Shaping a minibinder for Immunity protein 42

A phenylalanine on one of the target's helices is the landmark of this site, lying among loops rich in aromatic and acidic side chains. The target is the bacterial Immunity protein 42, and the binder is a helical miniprotein of 84 residues. All structures and outcomes here are a model's predictions, untested by experiment.

Target sequence: MILKHSDDFFIQWDVVFSQEDNLNLGVFNFWINDLCYPAKGINITLSSVFNALISNVVEINALKNDLGNVAIEEIDFTAFESENLVWLDTGELFQFGFGLVLGFDGDFERLFYTVDYEKTYSEVILRKGVLIETLKSLIPYVNKME

Starting binder sequence: SEEEDEEILKSVERKYKVLKRLPEKLSPEEREGFEKVARIYMHMLDNDPNLTPRQKEFIILQFLRAVAKLGLAPKVKKLLEEEQ

Structure prediction before any mutation:
Amino acid sequence: MILKHSDDFFIQWDVVFSQEDNLNLGVFNFWINDLCYPAKGINITLSSVFNALISNVVEINALKNDLGNVAIEEIDFTAFESENLVWLDTGELFQFGFGLVLGFDGDFERLFYTVDYEKTYSEVILRKGVLIETLKSLIPYVNKME
Amino acid sequence: SEEEDEEILKSVERKYKVLKRLPEKLSPEEREGFEKVARIYMHMLDNDPNLTPRQKEFIILQFLRAVAKLGLAPKVKKLLEEEQ
């Protein structure tokens, strides 16, 4: 299944196993500039990841201050709370060293991602609203993954 | 470097000690929320022998962020100050 609201950032997930408790396990990836992340894990609990990702919508909408155009090298990603950044809950995906952090710059979303346990961060720029639309697109599928 | 790794581990140890003490300062409702959030992080930190210092740092920061989302950041900060 591909959930695409931007060419630069979208979700891909597929069911690989159905367990006895009607749990759907599988793969879950973000595609960022034609690369797949975390590109690991074949038994991810899909409903748990979907719920974790959807839960971020409230926090994103509550963010009051813009990050602006601060250089990525000047950002302190080691904080645990912020007035201008949201660390997204990615559920089980954090176990692969994957993380997402969101900041706004006017009409743009600066989406920061790590694939190496915060050793390095990279950035993709999205139009404002793309991340929320992408996360909300999981809602129709949550109960189907149980 | 070996020196950076030691600094990371000291920081992780301090934060983990605070997170282990936090339930003592919580109401029953707050404690229930904390325990649900804490389960996977504490399991990994206590039981995974393959974690590098940087991986432990990432996990402890994820743990702190999850606790802050419960509205518990002021209590965490207070305990961090006491630990110094």

Each design mutates the reference, the best binder so far, which is initially the starting sequence. Residues belong to the binder unless marked as the target's.

Q: On helix 3, Phe58 nestles among target Phe94, Gly97, Tyr117 and Glu118, while Leu64 touches target Phe80. What does Phe58Leu/Leu64Ile do?

A: It is predicted to diminish binding greatly, and the model cannot place the binder reliably. Leucine may be too small to replace the ring, though the change at 64 could also contribute.

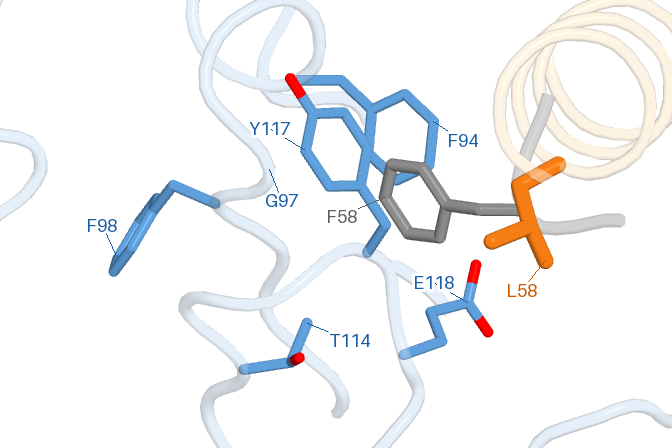
Phe58Leu near target Phe94, Gly97, Tyr117 and Glu118, with the old side chain gray, the new one orange and target residues blue. Each close-up shows one of several predicted models, with close polar atoms joined by dashes; the text goes by what most predictions agree on, which may be fewer bonds.

Q: Gln62, also on helix 3, only grazes target Phe94. How does Phe58Tyr/Gln62Ala fare, with a different ring in the pocket around 58?

A: It is less likely to bind, by the model. Tyr58 keeps the ring's contacts and hydrogen-bonds to the backbone of target Phe98, while Ala62 has no lasting partner. Burying a hydroxyl may cost more than the bond repays, or Gln62 may be missed.

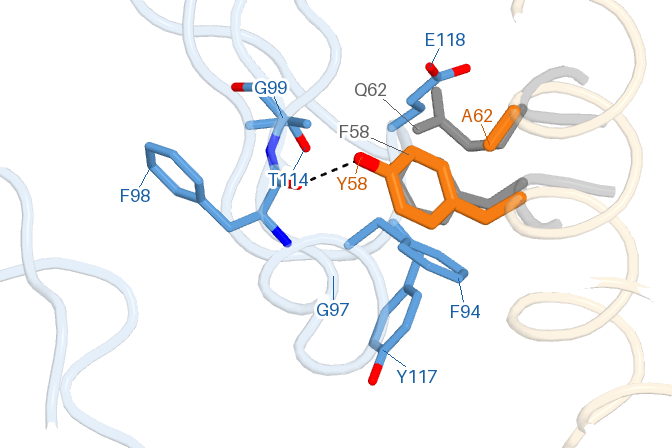
Phe58Tyr/Gln62Ala beside target Phe94, Phe98 and Tyr117.

Q: Lys69 on helix 3 forms a salt bridge with target Glu59 and hydrogen-bonds to the backbone of target Trp87. Lys77 on helix 4 touches target Phe80 and pairs with target Glu81. What about Lys69Met/Lys77Arg?

A: Predicted binding falls sharply, and no dependable complex emerges. Arginine preserves the charge at 77, so suspicion falls on methionine, which cannot make lysine's polar bonds.

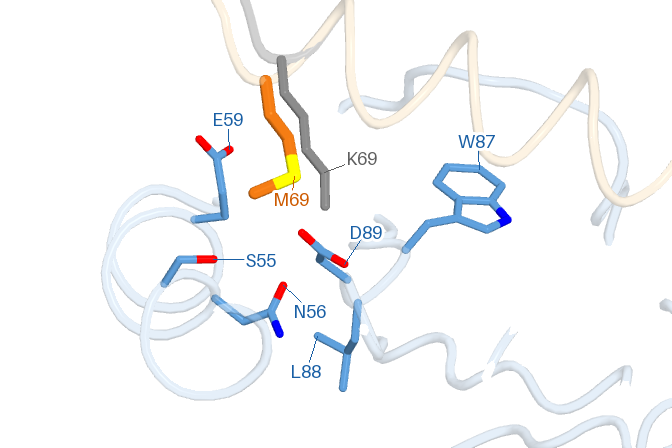
Lys69Met near target Asn56, Glu59 and Trp87.

Q: Tyr41 on helix 2 leans on target Phe94. Arg65 on helix 3 hydrogen-bonds to the backbone of target Phe77 and Ala79, lies against target Phe80 and Trp87, and pairs with target Glu118. What follows from Tyr41Glu/Arg65Lys?

A: The model rates this design less likely to bind. Glu41 still touches target Phe94, and Lys65 keeps everything except the bond to target Ala79. Arginine's broad, forked tip probably spans this loop better, although losing the ring at 41 may matter too.

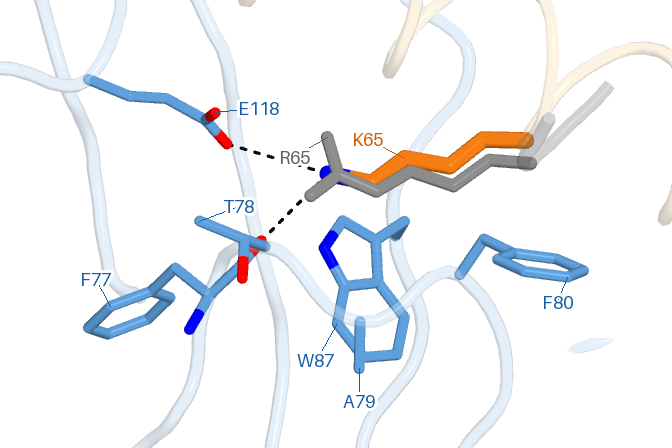
Arg65Lys among target Phe77, Ala79, Phe80, Trp87 and Glu118.

Q: Met44 on helix 2 rests against target Phe94 and Gln95, and Ala66 on helix 3 has no regular partner. What does Met44Ile/Ala66Gln bring?

A: It is predicted to boost binding greatly and becomes the reference, so both mutations carry forward. Ile44 keeps methionine's contacts, while Gln66 reaches target Asp89 and hydrogen-bonds to the backbone of target Trp87. Ile59 now meets target Phe94, though Lys69 loses its salt bridge. The longer reach at 66 and the stiffer side chain at 44 could each help.

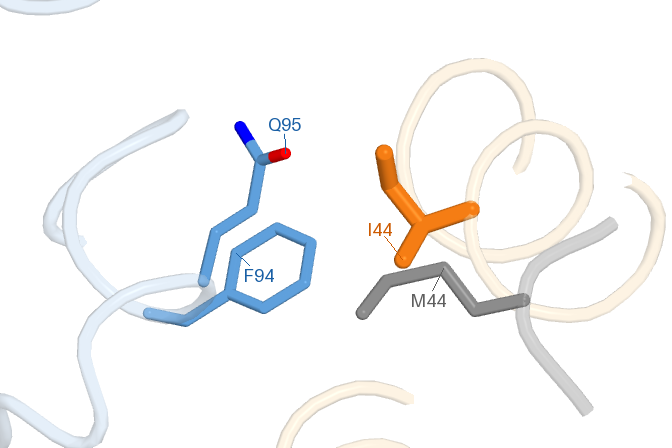
Met44Ile beside target Phe94 and Gln95.

Q: Leu61 on helix 3 now just brushes target Thr78 and Glu118, and the binder's Glu81 on helix 4 makes no lasting contact. How does Leu61Ile/Glu81Lys compare?

A: It is less likely to bind, by the model. Neither new side chain engages the target. Ile40 and Ile59 leave target Phe94 while hydrogen bonds appear elsewhere, suggesting a shifted fit, but the contacts give no clear cause.

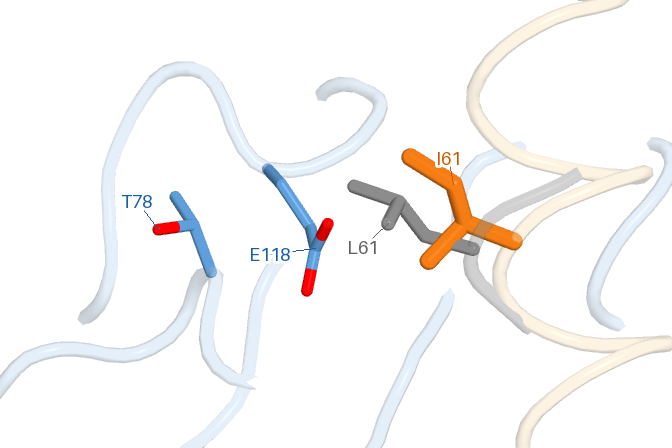
Leu61Ile near target Thr78 and Glu118.

Q: Gln55 on helix 3 touches target Tyr117, a residue that also lines the pocket of Phe58. What happens with Gln55Arg/Phe58Leu?

A: A large drop in binding is predicted. Arg55 stays against target Tyr117, but Leu58 no longer reaches target Phe94 or Gly97. Ile40 and Tyr41 also lose target Phe94. Leucine seems to fill only one side of the pocket.

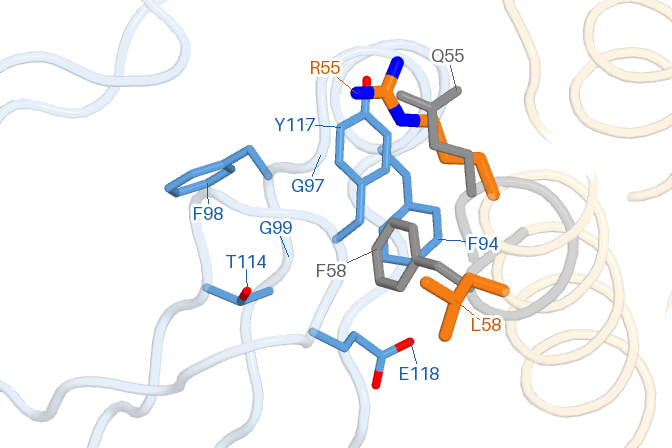
Gln55Arg/Phe58Leu with target Phe94, Gly97, Tyr117 and Glu118.

Q: Ile40 on helix 2 and Phe58 both touch target Phe94. What is the effect of Ile40Phe/Phe58Met?

A: The pair is predicted to diminish binding. Phe40 meets target Gly91 and Glu92 instead, and Met58, like leucine, holds only target Tyr117 and Glu118. A flexible hydrophobic chain appears to be a poor substitute for the flat ring, though the move at 40 may share the cost.

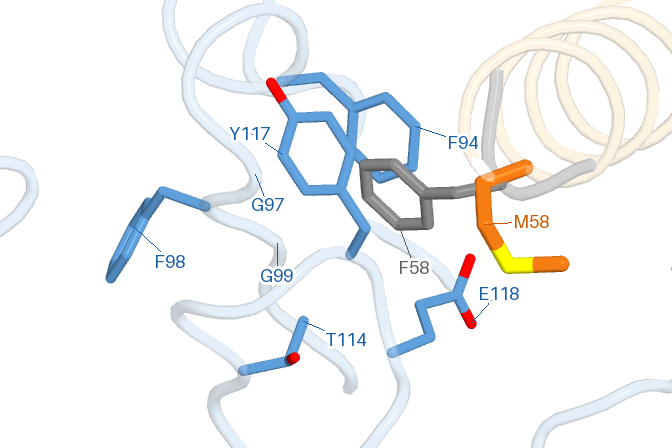
Phe58Met amid target Phe94, Gly97, Tyr117 and Glu118.

Q: In the current reference, Lys69 touches target Glu59 and hydrogen-bonds to target Asn56 and the backbone of target Trp87. With Ile40 against target Phe94, how does Ile40Tyr/Lys69Met do?

A: By the model, it is less likely to bind. Tyr40 keeps the contact with target Phe94, and Met69 still touches target Glu59, but both hydrogen bonds vanish. That points to lysine's amino group as the useful part.

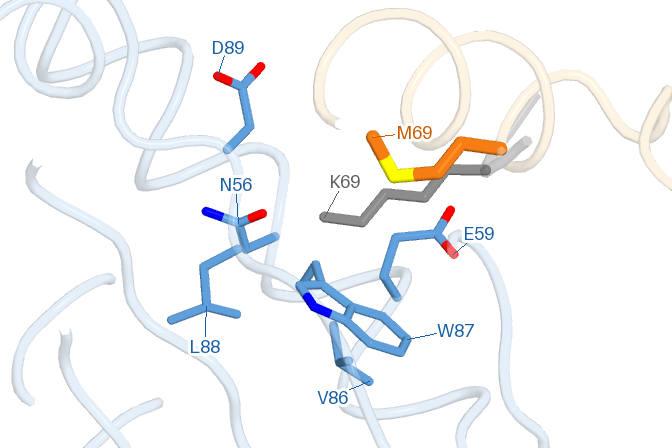
Lys69Met next to target Asn56, Glu59 and Trp87.

Q: Arg65 and Lys69, a helical turn apart, both contact target Trp87 and lie near target Glu118 and Glu59 respectively. What does Arg65Asn/Lys69Glu do?

A: It is far less likely to bind, according to the model, which finds no trustworthy arrangement. Asparagine probably falls short of arginine's partners, and glutamate would bring a negative charge to an acidic surface.

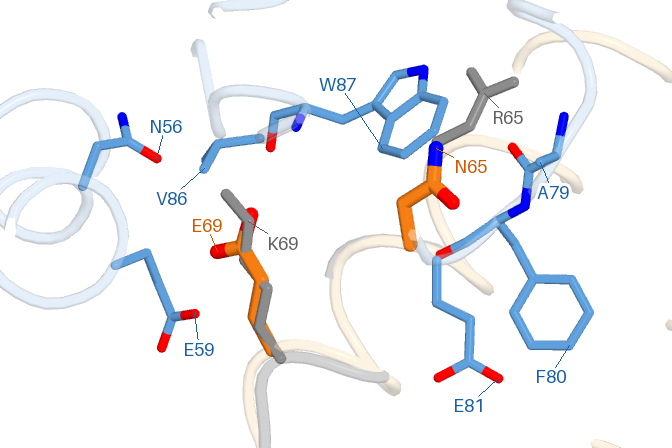
Arg65Asn/Lys69Glu laid onto the reference's pose, near target Asn56, Glu59, Ala79 and Trp87.

Q: Tyr41 lies against target Phe94, while Gln66 touches target Asp89 and bonds to the backbone of target Trp87. What comes of Tyr41Ile/Gln66Glu?

A: Binding is predicted to diminish sharply. Ile41 loses hold of the target, and Glu66 gives up the backbone bond while sitting close to target Asp89. Repulsion between the two acids and thinner cover over target Phe94 are both plausible causes.

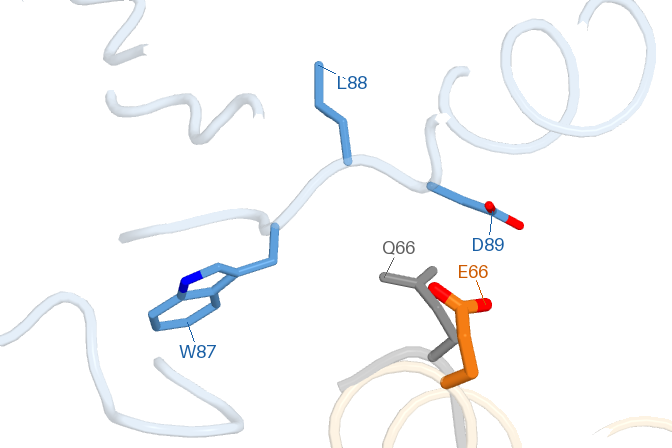
Gln66Glu beside target Trp87, Leu88 and Asp89.

Q: Ile40 touches target Phe94, and Lys69 bonds to target Asn56 and Trp87. How does Ile40Val/Lys69Met turn out?

A: The model makes it much less likely to bind. Val40 still reaches target Phe94, and Met69 touches target Glu59 and Val86 without hydrogen bonding. Arg54 also ends up near the like charge of target Lys119. Those lost bonds probably matter again, with valine's smaller size perhaps adding to the cost.

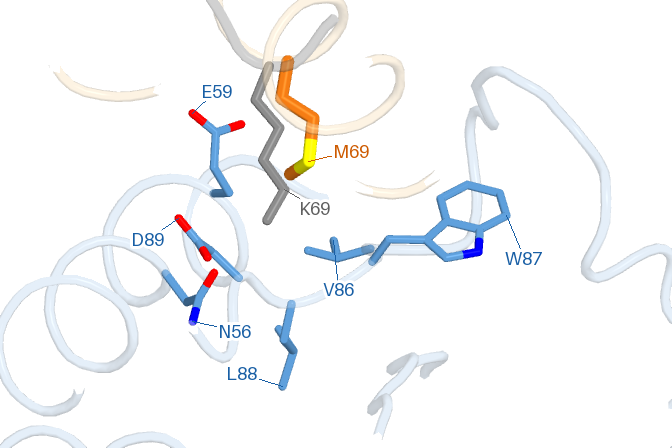
Lys69Met with target Asn56, Glu59, Val86 and Trp87.

Q: Phe58 and Arg65 occupy neighbouring parts of the site and share target Glu118. What is the result of Phe58Ile/Arg65Leu?

A: This design is predicted to diminish binding severely, and its position on the target is uncertain. Isoleucine lacks the ring's breadth, and leucine offers neither charge nor side-chain hydrogen bonds. Either loss could be responsible.

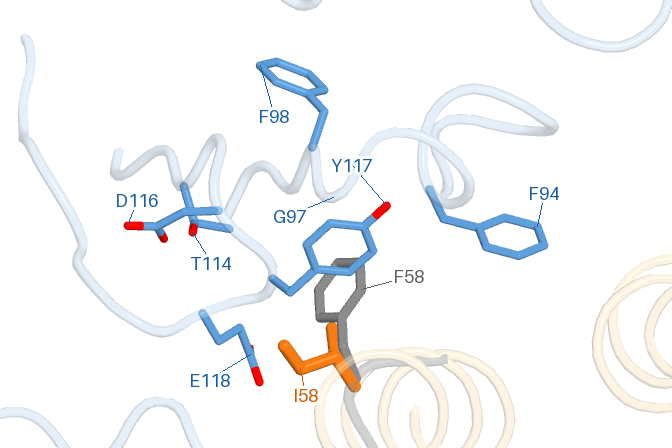
Phe58Ile laid onto the reference's pose, near target Phe94, Gly97, Tyr117 and Glu118.

Q: Arg54 on helix 3 makes only glancing contact with target Lys119, and Leu64 sits against target Phe80. What about Arg54Met/Leu64Tyr?

A: It is far less likely to bind, by the model. Met54 settles against target Lys119 and Tyr64 keeps target Phe80, so the contacts do not explain the drop.

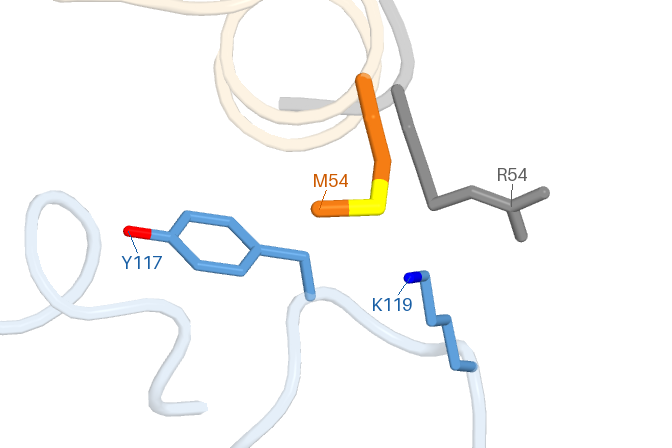
Arg54Met near target Tyr117 and Lys119.

Q: Ile44 touches target Phe94 and Gln95, and Leu64 touches target Phe80. How does Ile44Tyr/Leu64Tyr fare?

A: Predicted binding is about unchanged, and the reference stays. Both tyrosines keep the old contacts, Tyr44 adds a hydrogen bond to target Gln95, and Ala68 meets target Phe80. Both positions seem to have room for a ring. That suggests Arg54Met drove the previous drop, unless Tyr44 is offsetting a cost at 64.

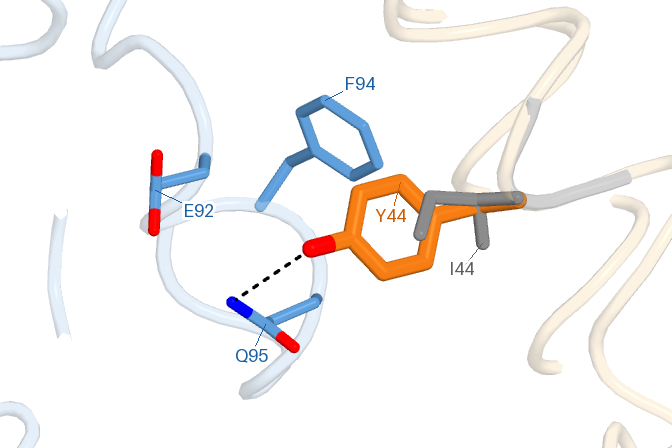
Ile44Tyr beside target Glu92, Phe94 and Gln95.

Q: Ile59 on helix 3 touches target Phe94, and Leu61 skims target Thr78 and Glu118. What does Ile59Thr/Leu61Arg do?

A: It is more likely to bind, by the model, and becomes the reference with both mutations retained. Thr59 stays on target Phe94, while Arg61 lies against target Thr78 and forms a salt bridge with target Glu118. Arg54 and Gln55 gain interactions with target Tyr117, although Ile40 leaves target Phe94 and Ile44 leaves target Gln95. The new charge pair is a likely reason, but threonine's share is unknown.

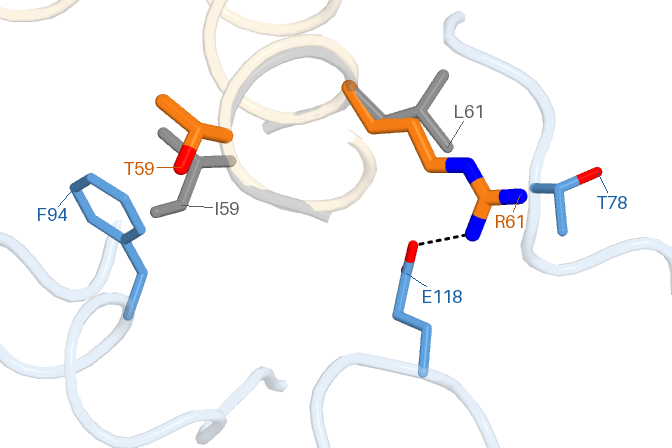
Ile59Thr/Leu61Arg with target Thr78, Phe94 and Glu118.

Q: Gln66 now touches just target Asp89, while Lys77 lies on target Phe80 and pairs with target Glu81. What follows from Gln66Tyr/Lys77Met?

A: The model predicts diminished binding. Tyr66 scarcely reaches target Asp89, and Met77 keeps target Phe80 but loses target Glu81. Lys69 regains its salt bridge, which apparently does not make up for the lost charge pair and the looser fit at 66.

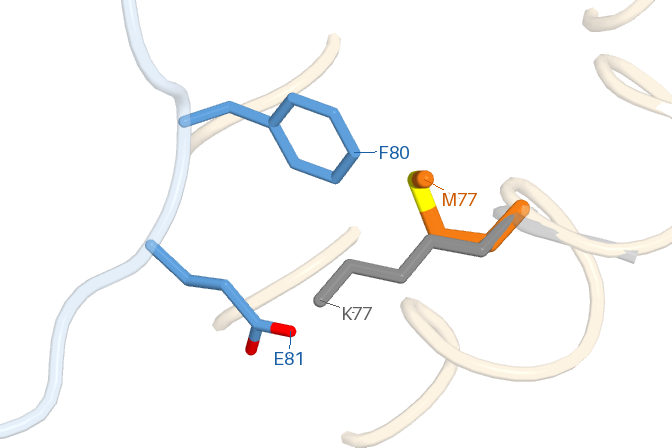
Lys77Met beside target Phe80 and Glu81.

Q: Phe58 now touches target Phe98 along with its earlier partners, and Arg65 still links the backbone of target Phe77 and Ala79 to target Glu118. What happens with Phe58Asp/Arg65Tyr?

A: Binding is predicted to diminish greatly, with no reliable placement of the binder. Aspartate would put an acid in an aromatic pocket next to target Glu118, and tyrosine cannot supply arginine's salt bridge.

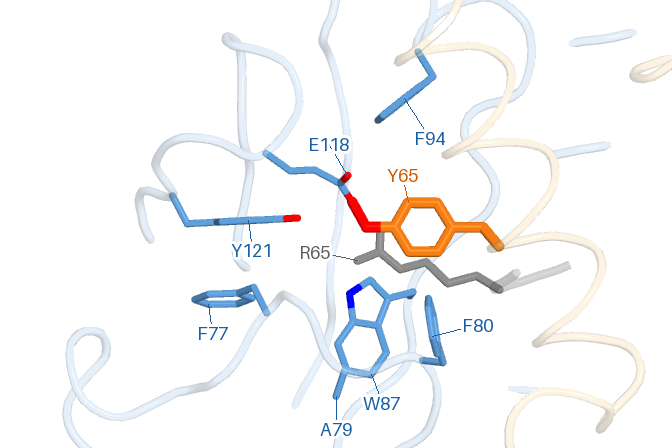
Arg65Tyr among target Phe77, Ala79, Phe80, Trp87 and Glu118.

The best design overall carries Met44Ile/Ile59Thr/Leu61Arg/Ala66Gln. The model is confident of its interface and rates it far more likely to bind than the start.

Final binder sequence: SEEEDEEILKSVERKYKVLKRLPEKLSPEEREGFEKVARIYMHILDNDPNLTPRQKEFTIRQFLRQVAKLGLAPKVKKLLEEEQ

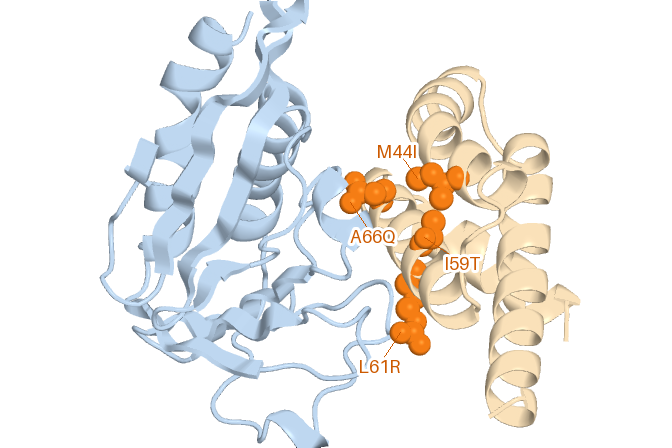
The final complex, with the target pale blue, the binder pale orange and the side chains that differ from the start as orange spheres.

The predictions favor an interface centred on helix 3, with phenylalanine at 58 between target Phe94 and Tyr117, and arginine at 65 bonding to the target's loop backbone and Glu118. They also favor positive side chains facing the target's acids: Arg61 at target Glu118, Lys69 by target Asn56, Glu59 and Trp87, and Lys77 at target Glu81. Neutral glutamine suits 66, beside target Asp89. Tyr41, Ile44 and Thr59 cover target Phe94, and Leu64 covers target Phe80, with tyrosine apparently tolerated at 44 and 64. Arg54 seems worth keeping, for unclear reasons.

Because mutations came in pairs, these preferences are inferences. The predictions argue against replacing Phe58 or Arg65, even with close relatives, against trading Lys69 or Lys77 for methionine, and against placing acids at 58, 66 or 69, near the target's own negative charges.